The target is the C-terminal domain of a bacterial bifunctional deaminase-reductase from Alphaproteobacteria, a protein family associated with riboflavin biosynthesis. Its sequence is:
MTAPLFAQISVSLDGFIEDPDKNIDWMTEDASVDALHTRTLDEIGGMIFGRMAHAMIADFWIDAAGQTGLPSDLAQQTERMTALPKYVLTHGSDVGGWTQSHAITLGDVARLKAKATKPIAVFAGAGAIQSVLGSGLIEELRLIRYPVVLGGGTPLFAADGKRRQLVPLGQEKFASGATLERFRI

The binder sat against a long loop, roughly Asp19 to Asp30, the short helix after it, a second helix running from Met52 to Ala64, and the loop and helix start spanning Gln67 to Gln77. This surface mixes many acidic residues with a few greasy ones, of which Phe60, Trp61, Ile24 and Leu74 stand out.

The binder was a 92-residue helical miniprotein, and it started as:
MDEDFEDFLASFKAARRFLHRVAEENPNAFSIPLIDRQFDKLEEMATEDNDDFSFVLYTVLSLLALGLDEDERKEFRELFKELFEKFRKARR

Structure prediction before any mutation:
């Protein structure tokens, strides 16, 4: 079994995935990006988050799962976020009360990839994204590139002096001016 | 009291009121309890000057936008933009 491991992440024109002050307003709200995330949730069999990113979003999804009458798109995302395995990169064991949350280390990622029958996506936590990219296990990058220069912050690739040639897989432009860019690594 | 923070809170409350109106006008929209629990937690985080506030705020507002139609989304986007501008100003 060789299901892919990919990262789907927002990035500035100048290559940063996190603003130096952790401002996130540079990622302008965009219904096309929302639709992309919905399609991705339909495709995957699991997700990887950093500990902090997982903790910060868990409460919303727990609350949403307890509601009835949610709008169709939110209900669909809530169902998928509830059911899909959420793999939390952490040195500890505490992943809170959000169902299907599993503590993992970076060393576990290769085993998860080998056992997967559907793709696994790395979504959030700048440190988690960098760690999994640095492991060499990521097969595809899906970059949501915003037309903004941040001028600093957390870079997508750590500065390690290594040149990497990527294979472009396609691109899609959104109404906000953001572009989905796909690469094989 | 910090005037910039009060401006931020006013915008925060305006976004909350907007979502309440949507929920009242469309029975298939959000539950009021979901909106209220999320906004109560966000207000607490802002009051405590929690470093993760802007990430959680963006995430919650983006997910709630999924329940808005095209015209509602346009209006909410302007509130969203104003809210973040005032948050940045208040943080300084």
């Amino acid at each position: 079994m060789t299901a892919p491991l990919f990262a789907q992440i927002s990035v500035s024109l100048d290559g940063f995935i996190e603003d130096p002050d952790k401002n996130i307003d540079w990622m302008t709200e965009d219904a096309s990006v929302d639709a992309l995330h919905t399609r991705t949730l339909d495709e995957i069999g699991g997700m990887i988050f950093g500990r902090m990113a997982h903790a910060m979003i868990a409460d919303f999804w727990i609350d949403a799962a307890g509601q009835t009458g949610l709008p169709s798109d939110l209900a669909q995302q809530t169902e998928r976020m509830t059911a899909l395995p959420k793999y939390v990169l952490t040195h500890g064991s505490d992943v809170g009360g959000w169902t299907q949350s599993h503590a993992i280390t970076l060393g576990d990622v290769a085993r998860l990839k080998a056992k997967a029958t559907k793709p696994i996506a790395v979504f959030a936590g700048a440190g988690a994204i960098q760690s999994v990219l640095g492991s060499g296990l990521i097969e595809e990058l899906r970059l949501i590139r915003y037309p903004v220069v941040l001028g600093g912050g957390t870079p997508l690739f750590a500065a390690d002096g290594k040149r990497r040639q990527l294979v472009p897989l396609g691109q899609e432009k959104f109404a906000s001016g953001a572009t989905l860019e796909r690469f094989r690594i | 009291m910090d005037e910039d923070f009060e401006d931020f809170l006013a915008s925060f409350k305006a976004a909350r009121r907007f979502l309440h109106r949507v929920a009242e006008e469309n029975p298939n929209a959000f539950s009021i309890p979901l909106i209220d629990r999320q906004f109560d937690k966000l207000e607490e985080m802002a009051t405590e000057d929690n470093d993760d506030f802007s990430f959680v705020l963006y995430t919650v507002l983006s997910l709630l936008a999924l329940g808005l139609d095209e015209d509602e989304r346009k209006e909410f986007r302007e509130l969203f933009k104003e809210l973040f501008e005032k948050f940045r100003k208040a943080r300084r």

In the starting model, the binder's Arg37 and Lys41 paired with the target's Asp63 and Asp59, while its Arg73, Arg77 and Arg88 reached Glu29, Asp34 and Asp25. Binder residues Gln38, Val60, Leu63 and Leu64 gathered around the target's Phe60. The complexes were all modelled, and whether a mutation strengthened, weakened or left binding alone was likewise a computed judgment, not a laboratory measurement. Each round began from the running best.

The first round tested p.Gly67Glu, on the binder's third helix, where the glycine came near the target's Pro71 without making much contact. Binding under this mutation was predicted to be impaired relative to the running best, so the starting design stayed in place. The new Glu67 lay against Pro71, Asp73 and Leu74 and hydrogen-bonded to the backbone of Leu74. It also put a negative charge close to Asp73, and that repulsion probably outweighed the added contacts.

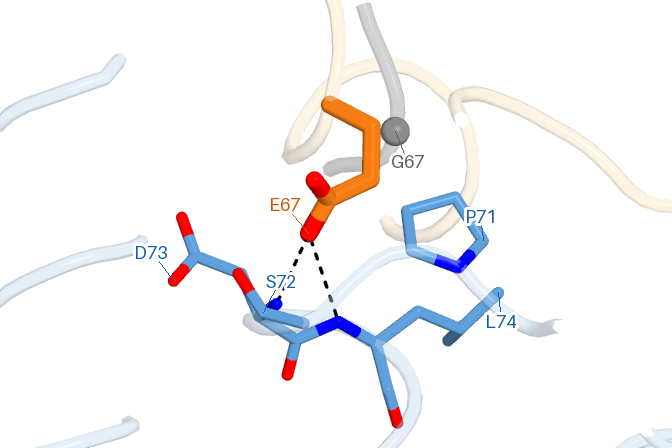
Close-up of p.Gly67Glu, with the old side chain in gray, the new one in orange and the target's Pro71, Ser72, Asp73 and Leu74 in blue. Each close-up shows one of several predicted models, with close polar atoms joined by dashes; the text goes by what most predictions agree on, which may be fewer bonds.

Next came p.Leu34His, on the binder's second helix, where the leucine rested on the target's Asp63 and Gln67. Relative to the running best, the predicted effect on binding was essentially nothing, and the mutation was not carried forward. His34 still touched Asp63 and now hydrogen-bonded to it, but lost Gln67. A polar contact gained for a greasy one lost may explain the balance.

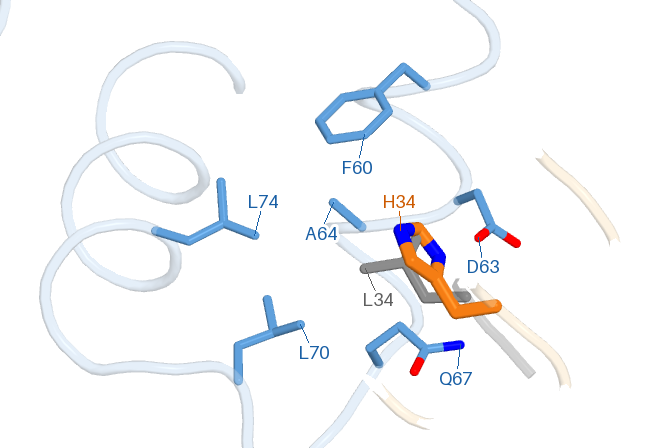
Close-up of p.Leu34His with the target's Phe60, Asp63, Ala64, Gln67, Leu70 and Leu74.

The third round tried p.Pro33Met, one position earlier on the same helix, where the proline only brushed the target's Gln67. The modelled verdict was an equivalent binder, and the starting design remained the running best. Met33 was no closer to Gln67 than proline had been, so a neutral result is unsurprising at what looks like the rim of the interface.

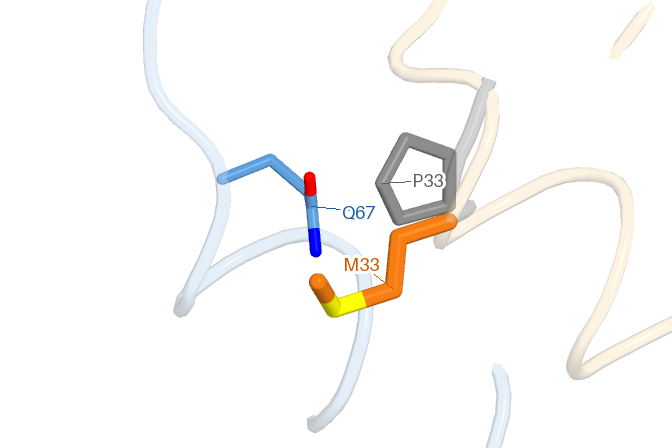
Close-up of p.Pro33Met with the target's Gln67.

The following round tested p.Tyr58Trp on the third helix. Tyr58 lay against the target's Ile24 and Met27 and hydrogen-bonded to the backbone of Met27. With tryptophan there, predicted binding appeared unaffected, and the mutation was set aside. Trp58 reproduced every one of those contacts, which fits one large aromatic ring with a polar group standing in for another.

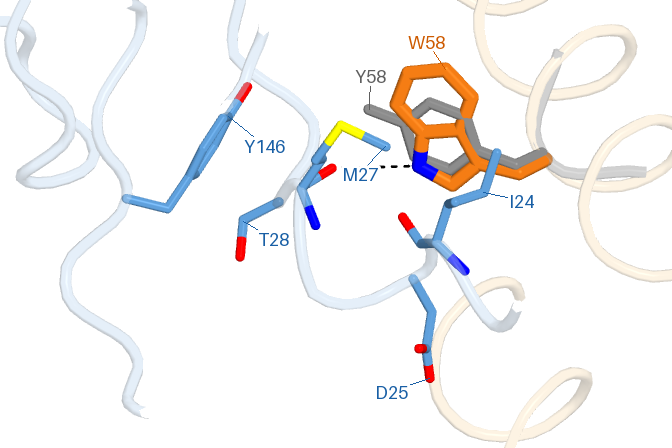
Close-up of p.Tyr58Trp with the target's Ile24, Asp25, Met27, Thr28 and Tyr146.

The same tyrosine was then changed by p.Tyr58Phe, which removes only the hydroxyl. Predicted binding was again preserved, and again the running best did not change. Phe58 kept its packing on Ile24 and Met27 but lost the hydrogen bond, suggesting that the aromatic ring matters more here than the hydroxyl.

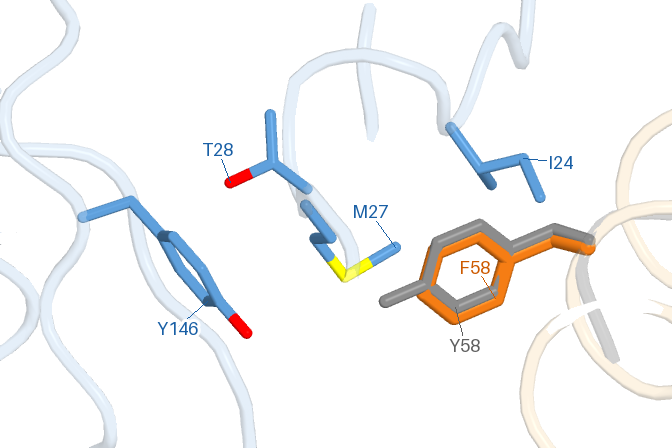
Close-up of p.Tyr58Phe with the target's Ile24, Met27, Thr28 and Tyr146.

The next round combined p.Gln38Arg, p.Ser62Lys and p.Leu64Tyr. Gln38 packed on the target's Phe60 and hydrogen-bonded to Asp63, Ser62 sat near Asp34 without real contact, and Leu64 packed on Phe60. The triple mutant was predicted to be an impaired binder, and none of its changes was kept. Lys62 gained a salt bridge with Asp34, and Arg38 and Tyr64 both still lay on Phe60, but the hydrogen bond to Asp63 was gone. That loss may have contributed, though the three changes cannot be separated.

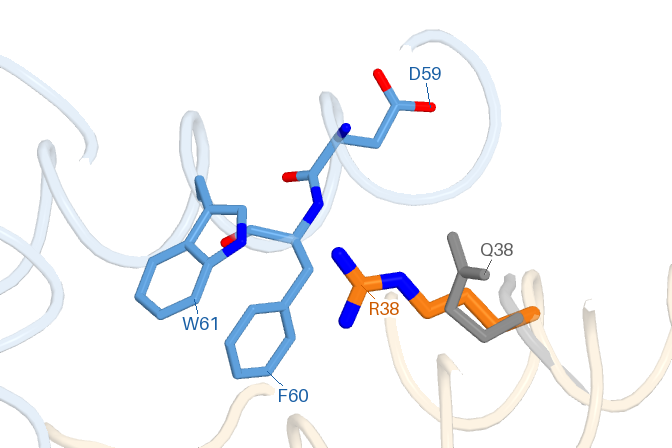
Close-up of p.Gln38Arg with the target's Asp59, Phe60 and Trp61, the old binder laid onto the new pose.

Another triple followed: p.Leu34Gln, p.Arg37Tyr and p.Asp52Ile. In the running best, Leu34 packed on the target's Asp63 and Gln67, Arg37 formed a salt bridge with Asp63, and Asp52 lay against Met56. What this variant did to predicted binding was reduce it, and by a large margin, so it was dropped. The model gave no trustworthy placement for the new side chains, leaving no contacts to read. Losing the positive charge opposite Asp63 is a plausible factor, but the round does not isolate it.

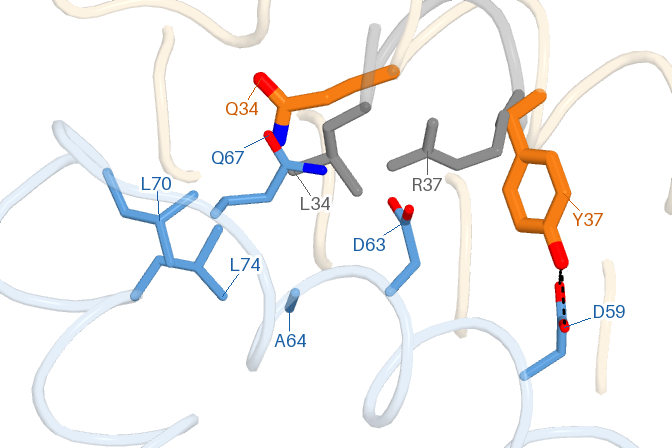
Close-up of p.Leu34Gln and p.Arg37Tyr with the target's Asp59, Asp63, Ala64, Gln67, Leu70 and Leu74.

The third helix was then changed at three places by p.Ser54Thr, p.Leu66Lys and p.Gly67Gln. Ser54 hydrogen-bonded to the backbone of the target's Lys22, Leu66 packed on Asp34, Leu74 and Gln77, and Gly67 skirted Pro71. Binding appeared diminished in the model, and the starting design still stood. Lys66 formed a salt bridge with Asp34 but gave up Leu74 and Gln77, Thr54 lost its hydrogen bond, and Gln67 made only glancing contacts. Swapping a greasy side chain for a charged one may have cost more than it gained, though any of the three could be responsible.

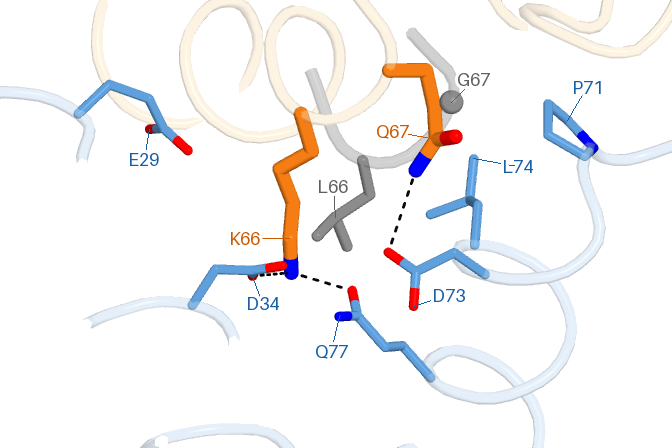
Close-up of p.Leu66Lys and p.Gly67Gln with the target's Glu29, Asp34, Pro71, Asp73, Leu74 and Gln77.

Attention moved to the fourth helix with p.Phe84Arg. Phe84 packed on the target's Ile24 and Asp25. Binding under this mutation was predicted to be improved, and Arg84 was carried forward in a new running best. Arg84 stayed against Asp25 and let go of Ile24, which the binder's Phe55 now touched. A positive side chain beside an acidic one is the likely advantage, even though Tyr58 lost its contacts with Met27.

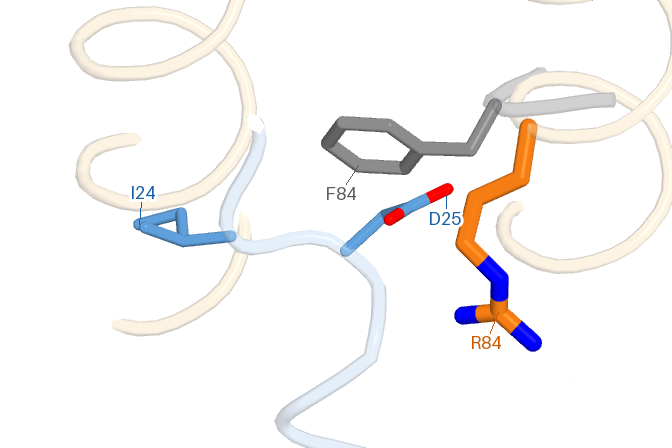
Close-up of p.Phe84Arg with the target's Ile24 and Asp25.

Onto that design went p.Pro27Glu, p.Tyr58Trp and p.Phe87Asn together. Pro27, in a loop, had no steady contact with the target, Tyr58 now packed on Ile24 and Asp25, and Phe87 hovered near Asn23. Relative to the running best, the predicted effect on binding was to improve it, and all three changes were kept. Trp58 held the same two contacts, and neither Glu27 nor Asn87 gained a firm one. Elsewhere, Arg84 picked up a hydrogen bond to the backbone of Asp25. The contacts do not show which mutation helped.

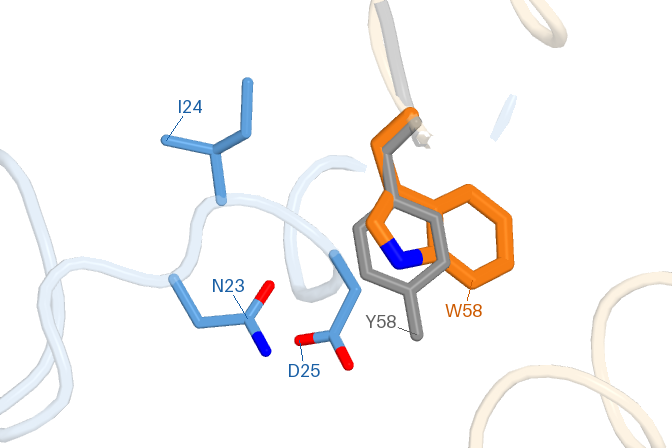
Close-up of p.Tyr58Trp with the target's Asn23, Ile24 and Asp25.

The next round tested p.Asp52Glu, at the start of the third helix, where the aspartate lay against the target's Met56. The prediction was an equivalent binder, and Asp52 was retained. Glu52 reached Met52 as well as Met56, as a longer side chain of the same charge might, without any predicted gain.

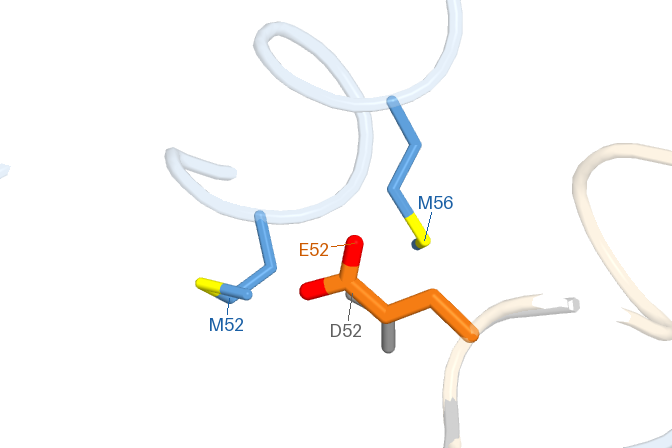
Close-up of p.Asp52Glu with the target's Met52 and Met56.

Then p.Ala65Gly removed a methyl group from the third helix, near the target's Glu29. Predicted binding appeared diminished, and the alanine stayed. Gly65 no longer had any steady contact with the target. So small a loss hardly accounts for the result, and the other contacts do not explain it either.

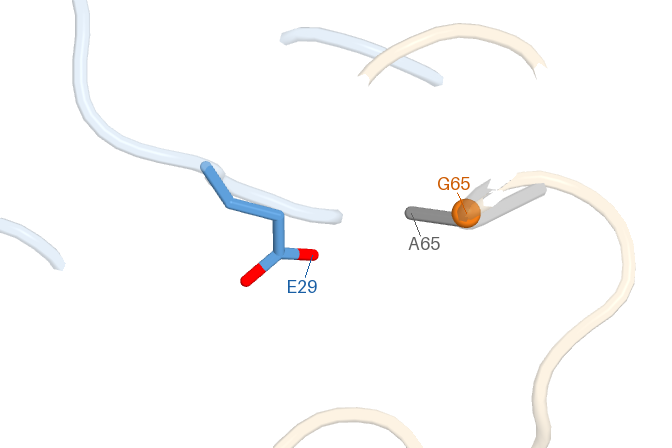
Close-up of p.Ala65Gly with the target's Glu29.

On the second helix, p.Phe30Ala replaced a large aromatic side chain that packed on the target's Pro71. The modelled verdict was an improved binder, and Ala30 joined the running best. Ala30 rested on Gly69, and its backbone hydrogen-bonded to Gln67, while the binder's Leu34 gained contacts with Ala64 and Leu70. The smaller residue probably allowed a closer fit against this loop.

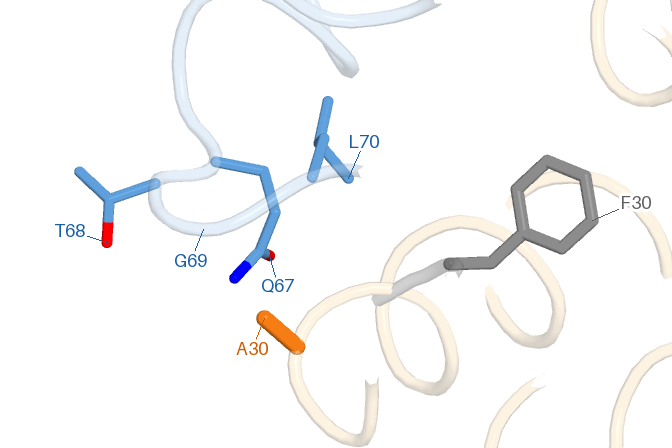
Close-up of p.Phe30Ala with the target's Gln67, Thr68, Gly69 and Leu70, the old binder laid onto the new pose.

The following round returned to position 38 with p.Gln38Asp. Gln38 now hydrogen-bonded to both Asp59 and Asp63 of the target and packed on Phe60. Binding was predicted to be severely impaired, and the glutamine was kept. No dependable pose emerged for Asp38, but a negative charge placed between two target aspartates would be expected to be repelled.

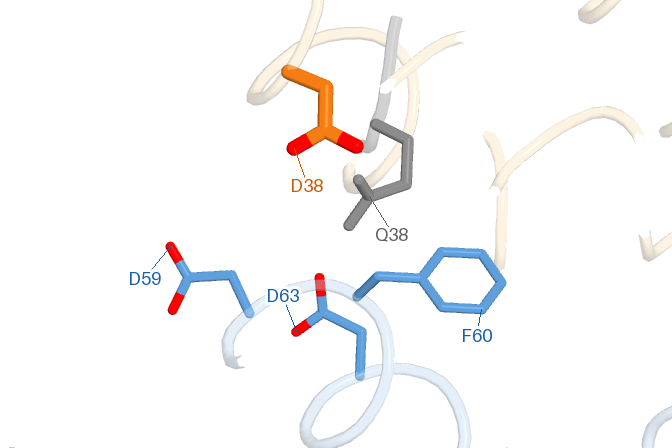
Close-up of p.Gln38Asp with the target's Asp59, Phe60 and Asp63.

Position 64 on the third helix was then cut back by p.Leu64Ala; the leucine packed on the target's Phe60. This variant's predicted effect was a large reduction in binding, and the running best was unchanged. Ala64 had no steady contact with the target, and although the binder's Leu34 moved onto Phe60, the lost greasy bulk was probably not replaced.

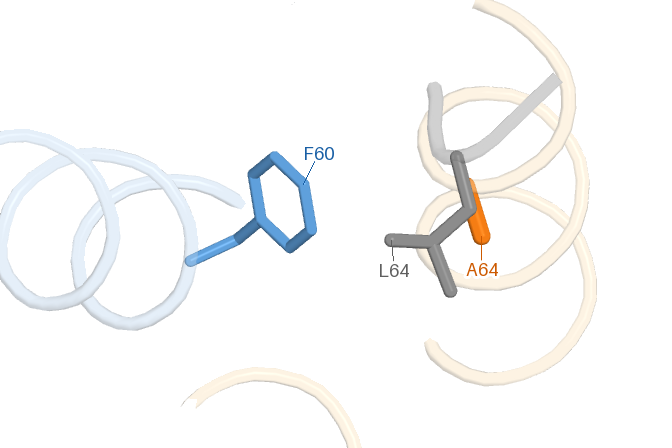
Close-up of p.Leu64Ala with the target's Phe60.

The same leucine was next changed by p.Leu64Phe, again starting from its packing on Phe60. In the presence of this mutation, predicted binding appeared enhanced, and Phe64 was carried forward. It kept the contact with Phe60, now one aromatic ring against another, and its greater greasy surface is the likely benefit.

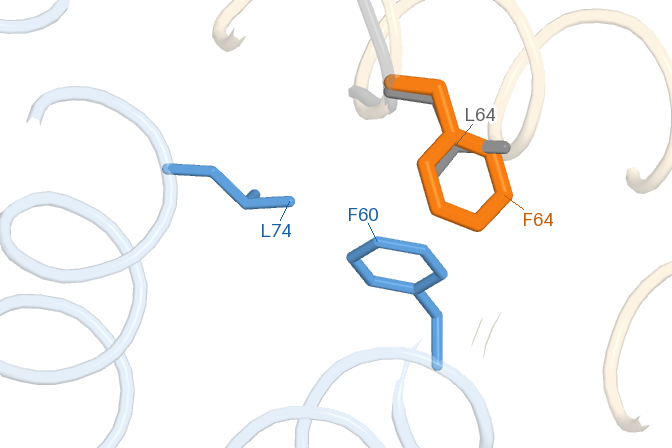
Close-up of p.Leu64Phe with the target's Phe60 and Leu74.

In the round after that, p.Thr59Met altered a third-helix residue that barely met the target's Ile24 and Ile57. Predicted binding was preserved, and Thr59 stayed. Met59 did pack on Ile57, but that extra greasy contact brought no predicted advantage.

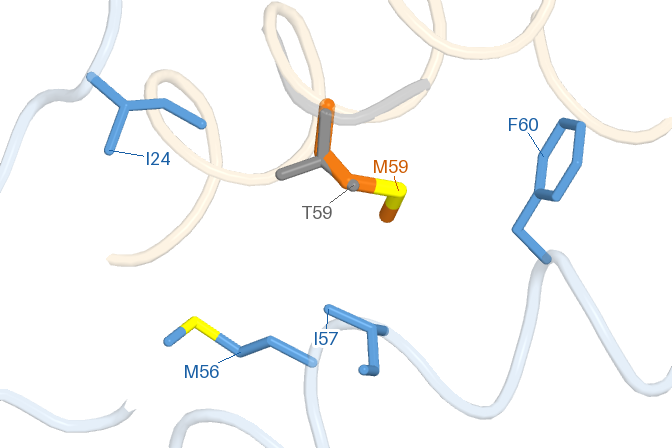
Close-up of p.Thr59Met with the target's Ile24, Met56, Ile57 and Phe60.

That was the final round, so the design carrying Phe64 finished as the overall best, predicted to bind far better than the starting one. It differs from the start by p.Pro27Glu, p.Phe30Ala, p.Tyr58Trp, p.Leu64Phe, p.Phe84Arg and p.Phe87Asn:
MDEDFEDFLASFKAARRFLHRVAEENENAASIPLIDRQFDKLEEMATEDNDDFSFVLWTVLSLFALGLDEDERKEFRELFKELREKNRKARR

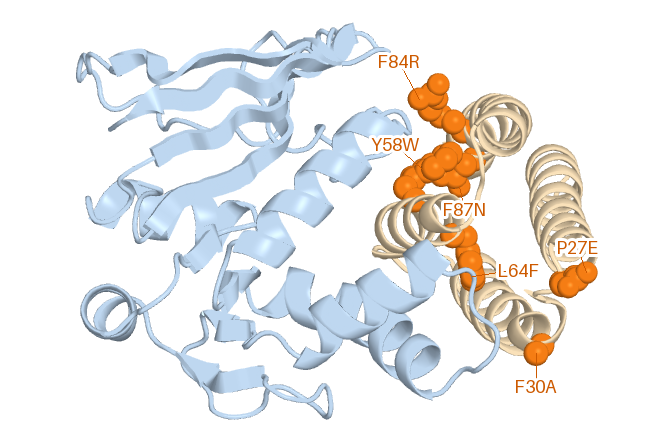
The whole final complex, with the target in pale blue, the binder in pale orange and the side chains that differ from the start as orange spheres.

Taken together, the predictions favor a binder that covers the target's Phe60 with greasy bulk and meets its acidic residues with positive charge. At position 64, phenylalanine was favored over leucine and leucine strongly over alanine; tyrosine appeared only in a mixed round. Position 38 favors glutamine, which can serve Asp59, Asp63 and Phe60 at once, and aspartate should be avoided there. Arginine is preferred to phenylalanine at 84, beside Asp25. Arg37, Lys41, Arg73, Arg77 and Arg88 make matching salt bridges in the final model, though none was tested alone.

Small residues suit positions 30 and 65, where alanine was favored over phenylalanine and glycine respectively. Glycine is the safer choice at 67, since glutamate near Asp73 was unfavorable. Position 58 accepts tyrosine, tryptophan or phenylalanine, so an aromatic ring seems sufficient. Leucine at 66 makes sensible greasy contacts, but its replacement by lysine was never isolated. Single changes at 33, 34, 52 and 59 made little predicted difference, so they offer room to vary. Above all, the predictions advise against adding negative charge beside the target's aspartates or stripping bulk from the patch over Phe60.